# Side-chain swaps in a minibinder against a Halomonas DUF4376 protein

The target was the DUF4376 domain-containing protein from Halomonas saccharevitans.

Target sequence: MYAKWMEGDQRFAFSPTDNGGVSITKTHHRELLTAESQGKLLRPDESGVPITADRPPPTIEELAEQKRQEIATALADALAAGMPYTMPDGSEDTVQMLAEDRQNLLGLAIEARDLKAAGVTDPVQEFRGLSNTRYPMTPDQVIALTDAALSHYKVLLQQSWDRKDVIDAALAAEDRDKIEAVVW

Starting binder sequence: NYFIRQLERSIRRVEKMIKKVKKELKKVPPGDTKKRRRLERALKALEKLLRFLKAWKELDEEEAKQ

Predicted structure:
Amino acid sequence: MYAKWMEGDQRFAFSPTDNGGVSITKTHHRELLTAESQGKLLRPDESGVPITADRPPPTIEELAEQKRQEIATALADALAAGMPYTMPDGSEDTVQMLAEDRQNLLGLAIEARDLKAAGVTDPVQEFRGLSNTRYPMTPDQVIALTDAALSHYKVLLQQSWDRKDVIDAALAAEDRDKIEAVVW
Amino acid sequence: NYFIRQLERSIRRVEKMIKKVKKELKKVPPGDTKKRRRLERALKALEKLLRFLKAWKELDEEEAKQ
Repeated sequence: MYAKWMEGDQRFAFSPTDNGGVSITKTHHRELLTAESQGKLLRPDESGVPITADRPPPTIEELAEQKRQEIATALADALAAGMPYTMPDGSEDTVQMLAEDRQNLLGLAIEARDLKAAGVTDPVQEFRGLSNTRYPMTPDQVIALTDAALSHYKVLLQQSWDRKDVIDAALAAEDRDKIEAVVW
Repeated sequence: NYFIRQLERSIRRVEKMIKKVKKELKKVPPGDTKKRRRLERALKALEKLLRFLKAWKELDEEEAKQ
């Protein structure tokens, strides 16, 4: 097995035939691939032989982008978790808040406002919680639920923006520790 | 975004309904207070719905920027 350092690509090229690199054993090649899969870098020693090295820490710009992605993931996870809600019968359940669930909430809210405008006060609508339980609801109860869902959505988005504003200010101040301290 | 476009369609539909109710209100005779009240309640409900849908659209647009 031959290992050639590709200076322009900053990586090794491995070949079973002579590629102009250094000769290594198949066992050594397997060990290098295992180390690389575990997050190590492969670097040439003085003779061009591949050795493992720790990855360098991210730049402050990379750290800020990693932290921004962490906040975006936390928002997505919070939306996926849904809104805890006490149903009209007193049951504790969850209102689902993913994009499709939000579309269903909007449809239900439109129907509820039409029914209310028509003078309907009976529990003619129903809502399905995360538990798969179906709850009979009046138009007013649906309106209350969908208003709460709107407020929950707004709170989550505001939290994401507040965190990202702190990241951006810390980046501008070149304050690495403050970027690392940002949490959901 | 598919969901934002569906929401825009709903908003346009509600705006159309509001215009229709406003036109009907202009046709109501001054003495027909029952019909006028019914149309005014419908208009108020549609305007609340429109505000709700627009608020939701704004949040969906902000979520898409995340």

Every structure and every effect on binding described here was computed, not measured.

## Helix 2 and the surface around target Leu150

The first variant carried K48D in the binder's second helix and was predicted to bind about as well as the starting design. Neither lysine nor aspartate kept a lasting contact with the target, which may be why reversing the charge mattered so little. The starting design remained the template, meaning the best design so far and the basis for the next variant.

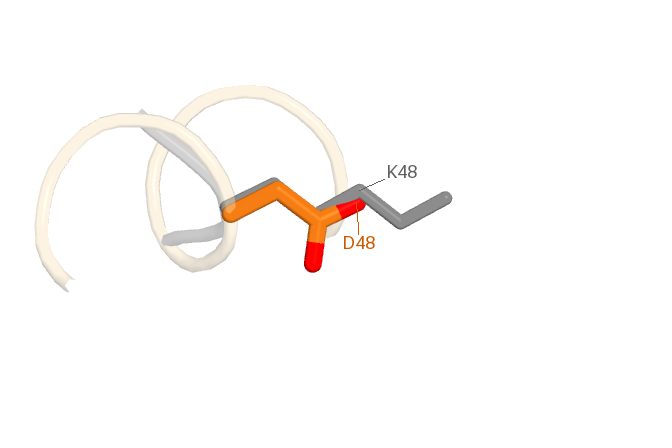
K48D, with the old side chain in gray and the new one in orange; target residues, blue in the close-ups, are too distant to appear here. Here and below, any dashes link polar atoms that lie close in one sampled model; the text counts only contacts that most of the models share.

With F52W, also in helix 2, predicted affinity rose. Binder Phe52 had rested against target Ala109, Arg113, Thr146 and Leu150. Tryptophan traded Arg113 for Leu106 and added a hydrogen bond to the backbone of target Thr146. Its larger ring has an NH donor that phenylalanine lacks, which probably suited this mostly nonpolar patch with a backbone carbonyl in reach. In helix 1, binder Phe3 shifted from target Ala99 to Arg102 and Leu106, and binder Gln6 gained a hydrogen bond to target Gln103. This variant became the template.

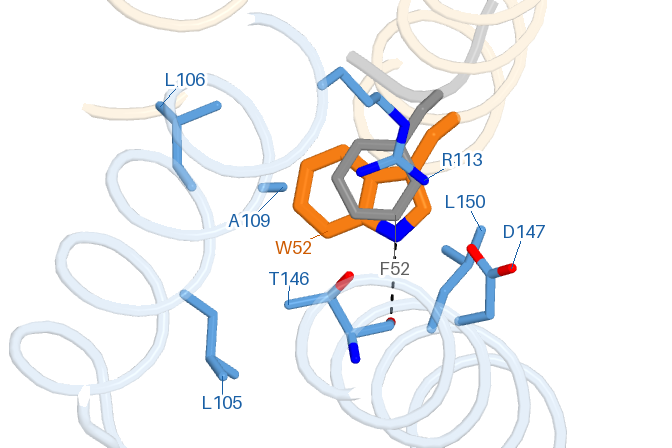
F52W among target Leu105, Leu106, Ala109, Arg113, Thr146, Asp147 and Leu150.

Two turns along the helix, L59M sent computed binding down sharply. Binder Leu59 had lain against target Tyr153, Lys154 and Trp161, whereas methionine reached Leu157 in place of Trp161. Binder Phe3 also lost target Arg102 and Leu106. Methionine is hydrophobic too, so the cost may have come from replacing a compact, branched side chain with a flexible one. The swap was dropped.

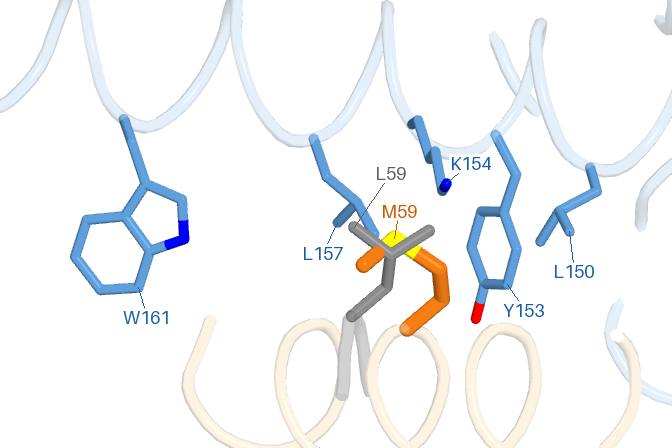
L59M beside target Leu150, Tyr153, Lys154, Leu157 and Trp161.

The next variant combined L46Y and W56L in helix 2, and predicted affinity was essentially unchanged. Binder Leu46 had had no regular partner, while tyrosine leaned on target Arg113 and hydrogen-bonded to the backbone of Arg113 and Asp114 and to the Asp114 side chain. At binder position 56, the smaller leucine kept target Leu150 and Tyr153 and picked up Lys154, but gave up Arg102 and Ala149. A gain at one site may have offset a loss at the other, though neither swap was tested alone. The template stayed as it was.

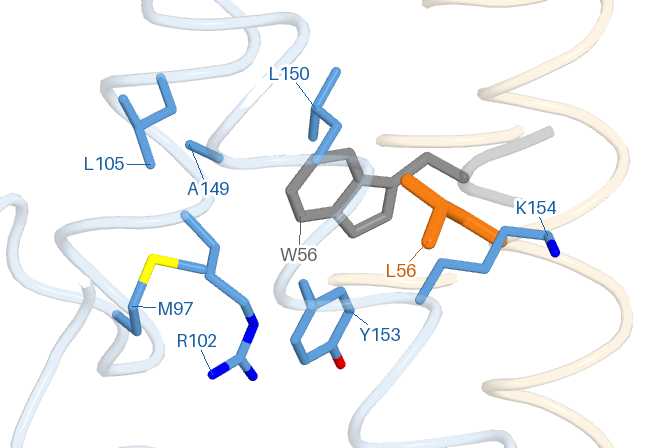
W56L with target Met97, Arg102, Leu105, Ala149, Leu150, Tyr153 and Lys154.

## Helix 1 at target Leu106

L7I, in the binder's first helix, was predicted to bind worse. Binder Leu7 had sat against target Leu106, which isoleucine only grazed. Isoleucine branches closer to the backbone and probably put less of its bulk where the target could meet it. Other contacts also lapsed, including that of binder Gln6 with target Gln103. The template kept leucine.

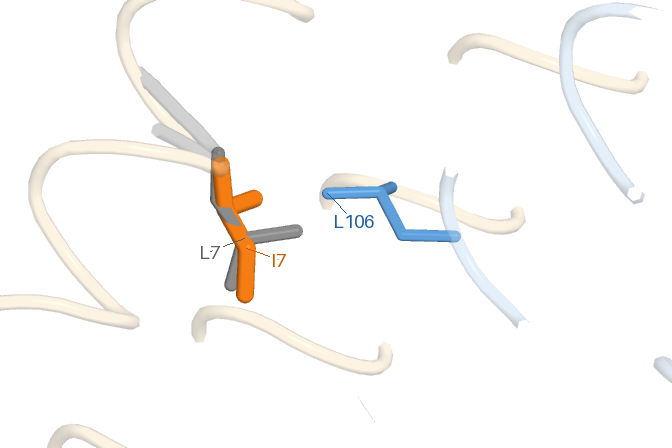
L7I opposite target Leu106.

## The C-terminal stretch of helix 2, from target Tyr153 to Trp161

The calculation disfavored D60T. Binder Asp60 had touched target Tyr153 and formed a hydrogen bond with it, while threonine hardly reached that residue. A carboxylate is a good acceptor for a tyrosine hydroxyl, and losing this pairing plausibly outweighed the contacts gained elsewhere, such as a salt bridge from binder Glu63 to target Arg102. Aspartate was retained.

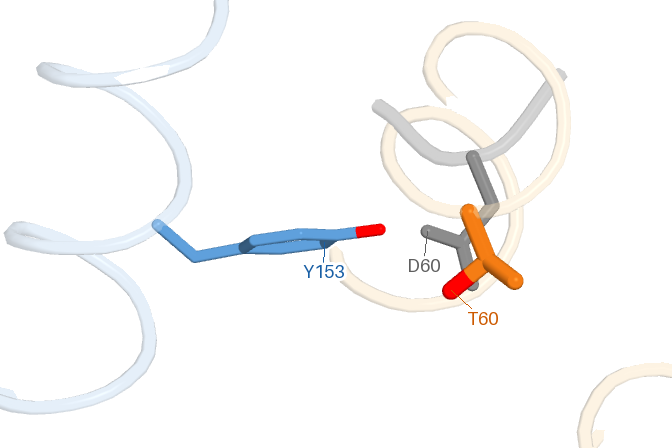
D60T next to target Tyr153.

E63W made a far poorer predicted binder and was set aside. Binder Glu63 had lain along target Leu157 and hydrogen-bonded to Trp161. The new tryptophan instead met target Leu75, Ala76, Leu79 and Tyr153, and binder Gln66 moved from target Trp161 to Leu75. Covering a different hydrophobic patch apparently did not repay the loss of the arrangement around target Trp161.

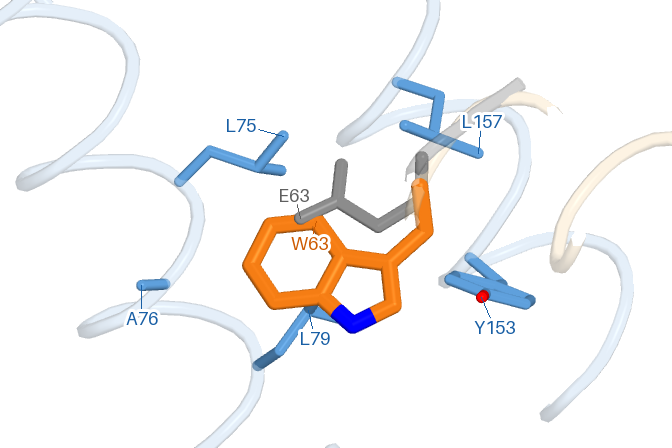
E63W with target Leu75, Ala76, Leu79, Tyr153 and Leu157, the old binder laid onto the new pose.

Predicted affinity fell steeply with L59A. Alanine still touched target Tyr153 but no longer reached Lys154 or Trp161, as leucine had. A methyl group was probably too small to fill the space between these side chains, and the template was unchanged.

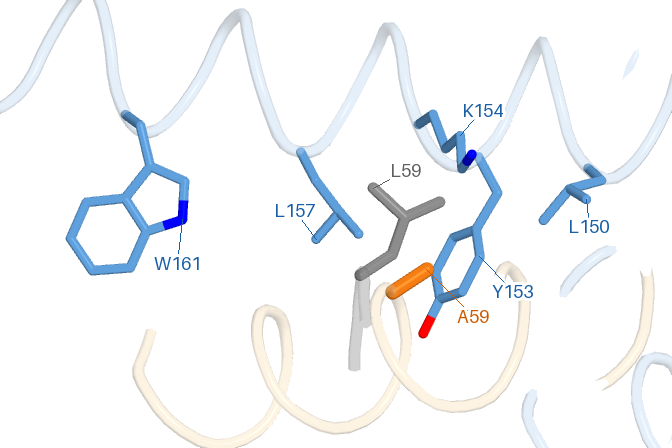
L59A facing target Leu150, Tyr153, Lys154, Leu157 and Trp161.

L59I was strongly disfavored and was not kept. The binder could not be placed reliably on the target, so there were no trustworthy new contacts to compare with those of leucine. Since the two side chains are isomers, the result suggested that shape mattered at this position as well as size.

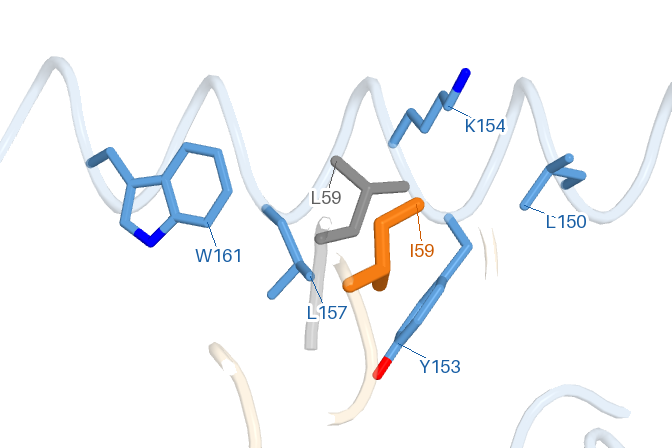
L59I with target Leu150, Tyr153, Lys154, Leu157 and Trp161.

## Both helices near target Leu106 and Ile110

Computed binding went down a long way with L53I in helix 2. Binder Leu53 had only brushed target Leu106, while isoleucine settled against both Leu106 and Ile110, so the local contacts did not explain the result. Farther off, binder Glu62 lost its contact with target Trp161, and binder Glu63 its hydrogen bond to that residue. Isoleucine, which suits a helix less well than leucine, may have disturbed how helix 2 sat. The swap was discarded.

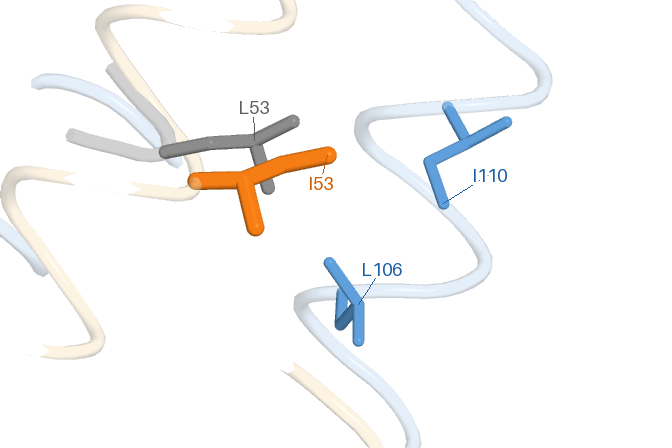
L53I beside target Leu106 and Ile110.

The S10M variant, in helix 1, was predicted to bind much worse. Binder Ser10 had been at the very edge of contact with target Leu106 and Ile110. Methionine pressed against Ile110, but the binder shifted on the target, and its Phe3 left target Arg102 and Leu106 for Ala99. There may have been too little room for a long side chain in the original orientation. Serine stayed.

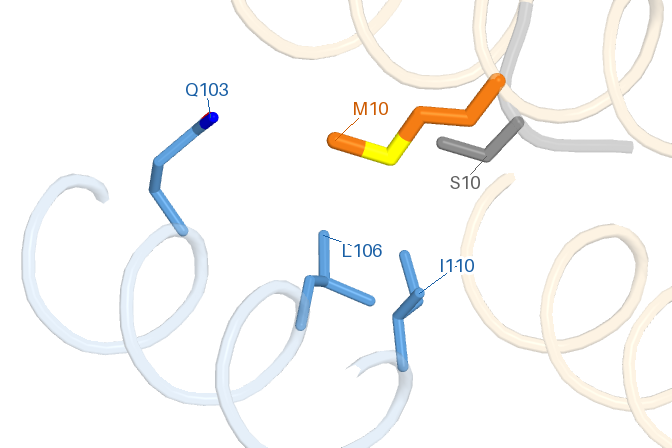
S10M near target Gln103, Leu106 and Ile110.

## Helix 2 opposite target Leu157 and Trp161

Together, L59E and E63D caused a large fall in predicted affinity, and neither was carried forward. No dependable placement of the binder emerged. The first swap put a charge where leucine had met target Tyr153, Lys154 and Trp161, and the second shortened the side chain that had hydrogen-bonded to Trp161. Either could have been costly, but this variant could not separate them.

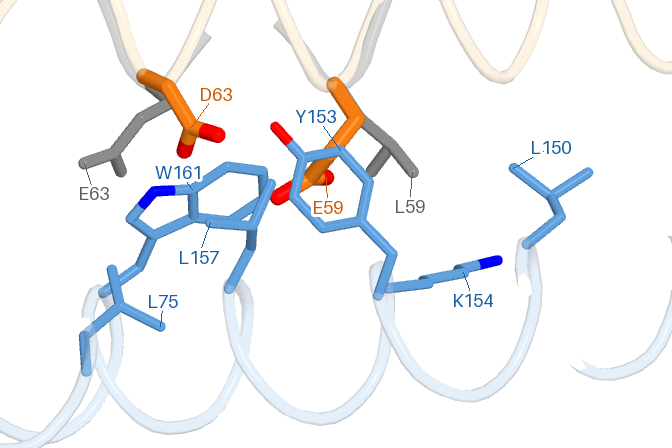
L59E and E63D laid onto the earlier design's pose, with target Leu75, Leu150, Tyr153, Lys154, Leu157 and Trp161.

## Along the target helix from Leu106 to Arg113

Back in helix 1, L7M gave a much poorer predicted binder and was dropped. Methionine touched target Leu106 just as leucine had, but binder Phe3 lost target Arg102 and Leu106, and binder Gln6 no longer rested on target Gln103. Taken with the isoleucine result, this suggested that leucine's particular shape helped seat helix 1.

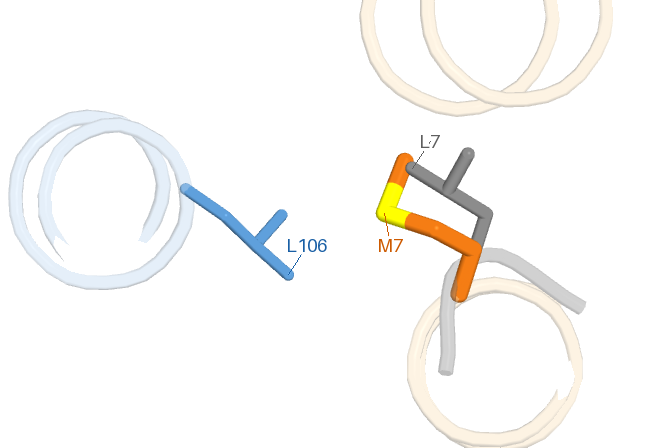
L7M opposite target Leu106.

K48D was tried again, now on the template containing F52W, and computed binding went up. Lysine and aspartate alike made only marginal contact with target Arg113. Elsewhere, binder Trp52 gained target Asp147, while binder Gln6 lost some contact with target Gln103. A negative charge near an arginine could be helpful, but the same swap had been neutral on the starting design, and the contacts did not clearly account for the difference. The template now carried F52W and K48D.

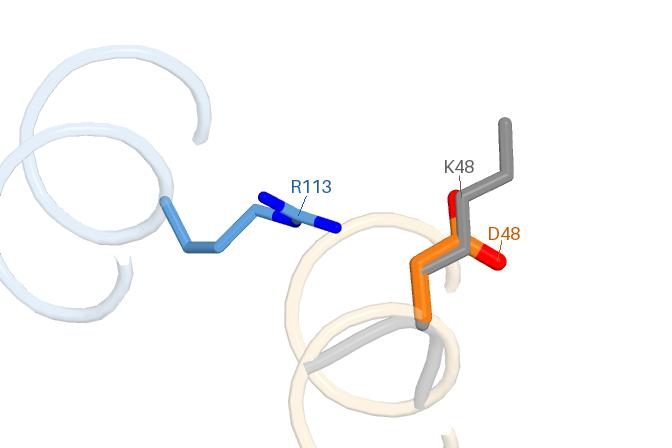
K48D near target Arg113.

Repeating L7I on this template lowered predicted affinity. The contact with target Leu106 again became faint, this time with no other contacts gained or lost. That strengthened the inference that isoleucine fitted this spot less well than leucine, which was retained.

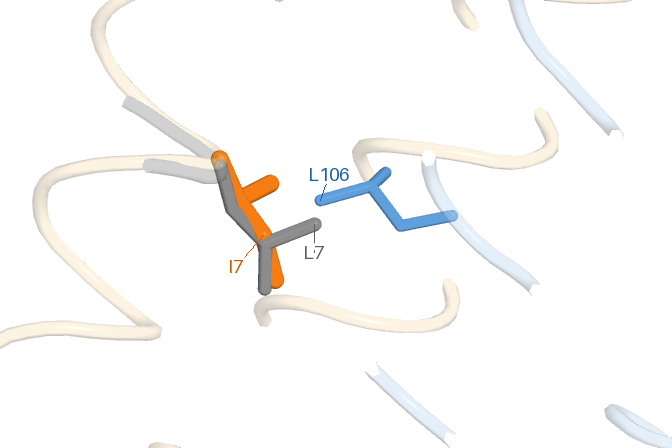
L7I beside target Leu106.

## The edges of the interface, at target Trp161 and Ala117

E62R, near the C-terminal end of helix 2, left computed binding about level. Glutamate and arginine both lay against target Trp161. The contact probably relied on the methylene groups that both side chains offer, with charge counting for little. The swap was not adopted.

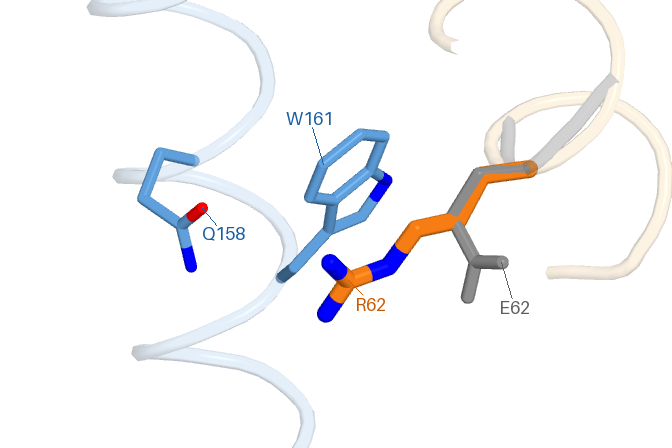
E62R with target Gln158 and Trp161.

A variant pairing R41I with L46Y, toward the other end of helix 2, was predicted to bind better. Neither original residue had held a consistent contact with the target. Binder Ile41 just skimmed target Lys116, while binder Tyr46 hydrogen-bonded to target Asp114 and rested against Asp114 and Ala117. Binder Ala45 also gained target Lys116. Tyrosine's ring and hydroxyl seemed well matched to this partly nonpolar, partly acidic edge, but neither swap was isolated, so the credit belonged to the pair. Both entered the template.

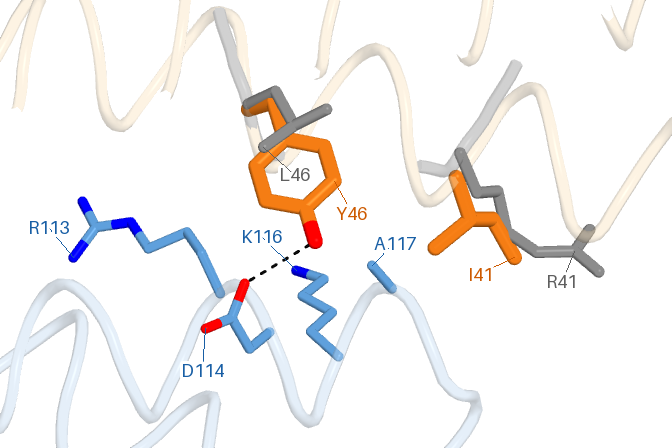
R41I and L46Y with target Arg113, Asp114, Lys116 and Ala117.

## The whole interface

The best design carried R41I, L46Y, K48D and F52W. It was a far better predicted binder than the starting design, and its interface was modelled with confidence.

Final binder sequence: NYFIRQLERSIRRVEKMIKKVKKELKKVPPGDTKKRRRLEIALKAYEDLLRWLKAWKELDEEEAKQ

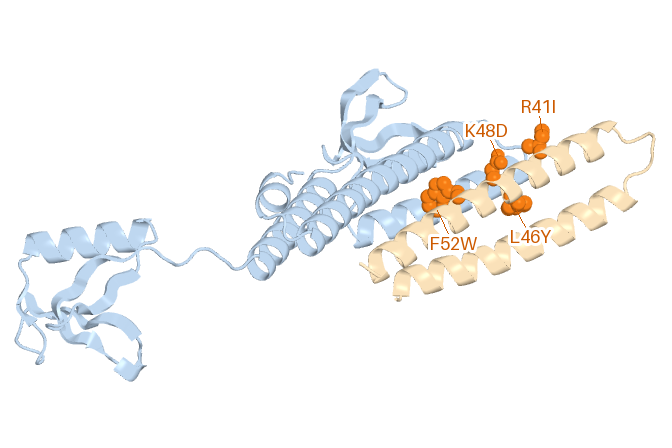
The final complex, with the target in pale blue, the binder in pale orange and the side chains changed by R41I, L46Y, K48D and F52W as orange spheres.

The predictions favored a binder that laid large hydrophobic side chains from helix 2 across the target helices bearing Leu106 and Leu150. At the center, binder position 52 preferred tryptophan, which combined nonpolar contact with a hydrogen bond to the backbone of target Thr146. Binder Leu49, Ala55 and Trp56 surrounded it, although leucine at 56 was tolerated alongside L46Y. Binder position 59 strongly preferred leucine, set against target Tyr153, Lys154 and Trp161. From helix 1, binder Phe3 and Leu7 covered target Leu106, while binder Gln6 hydrogen-bonded to target Gln103.

Around that core, the calculation favored side chains able to reach hydrogen-bond partners: binder Asp60 for target Tyr153, binder Glu63 for target Trp161 and, when introduced with Ile41, binder Tyr46 for target Asp114. Aspartate at binder position 48 was favored only once Trp52 was present, and position 62 accepted either glutamate or arginine.

The predictions argued against replacing binder Leu7, Leu53 or Leu59, even with the closely related isoleucine. They also disfavored threonine at binder position 60 and added bulk in the form of methionine at 10 or tryptophan at 63. Several of those swaps made new hydrophobic contacts while established ones were lost, and predicted affinity fell despite the new contacts.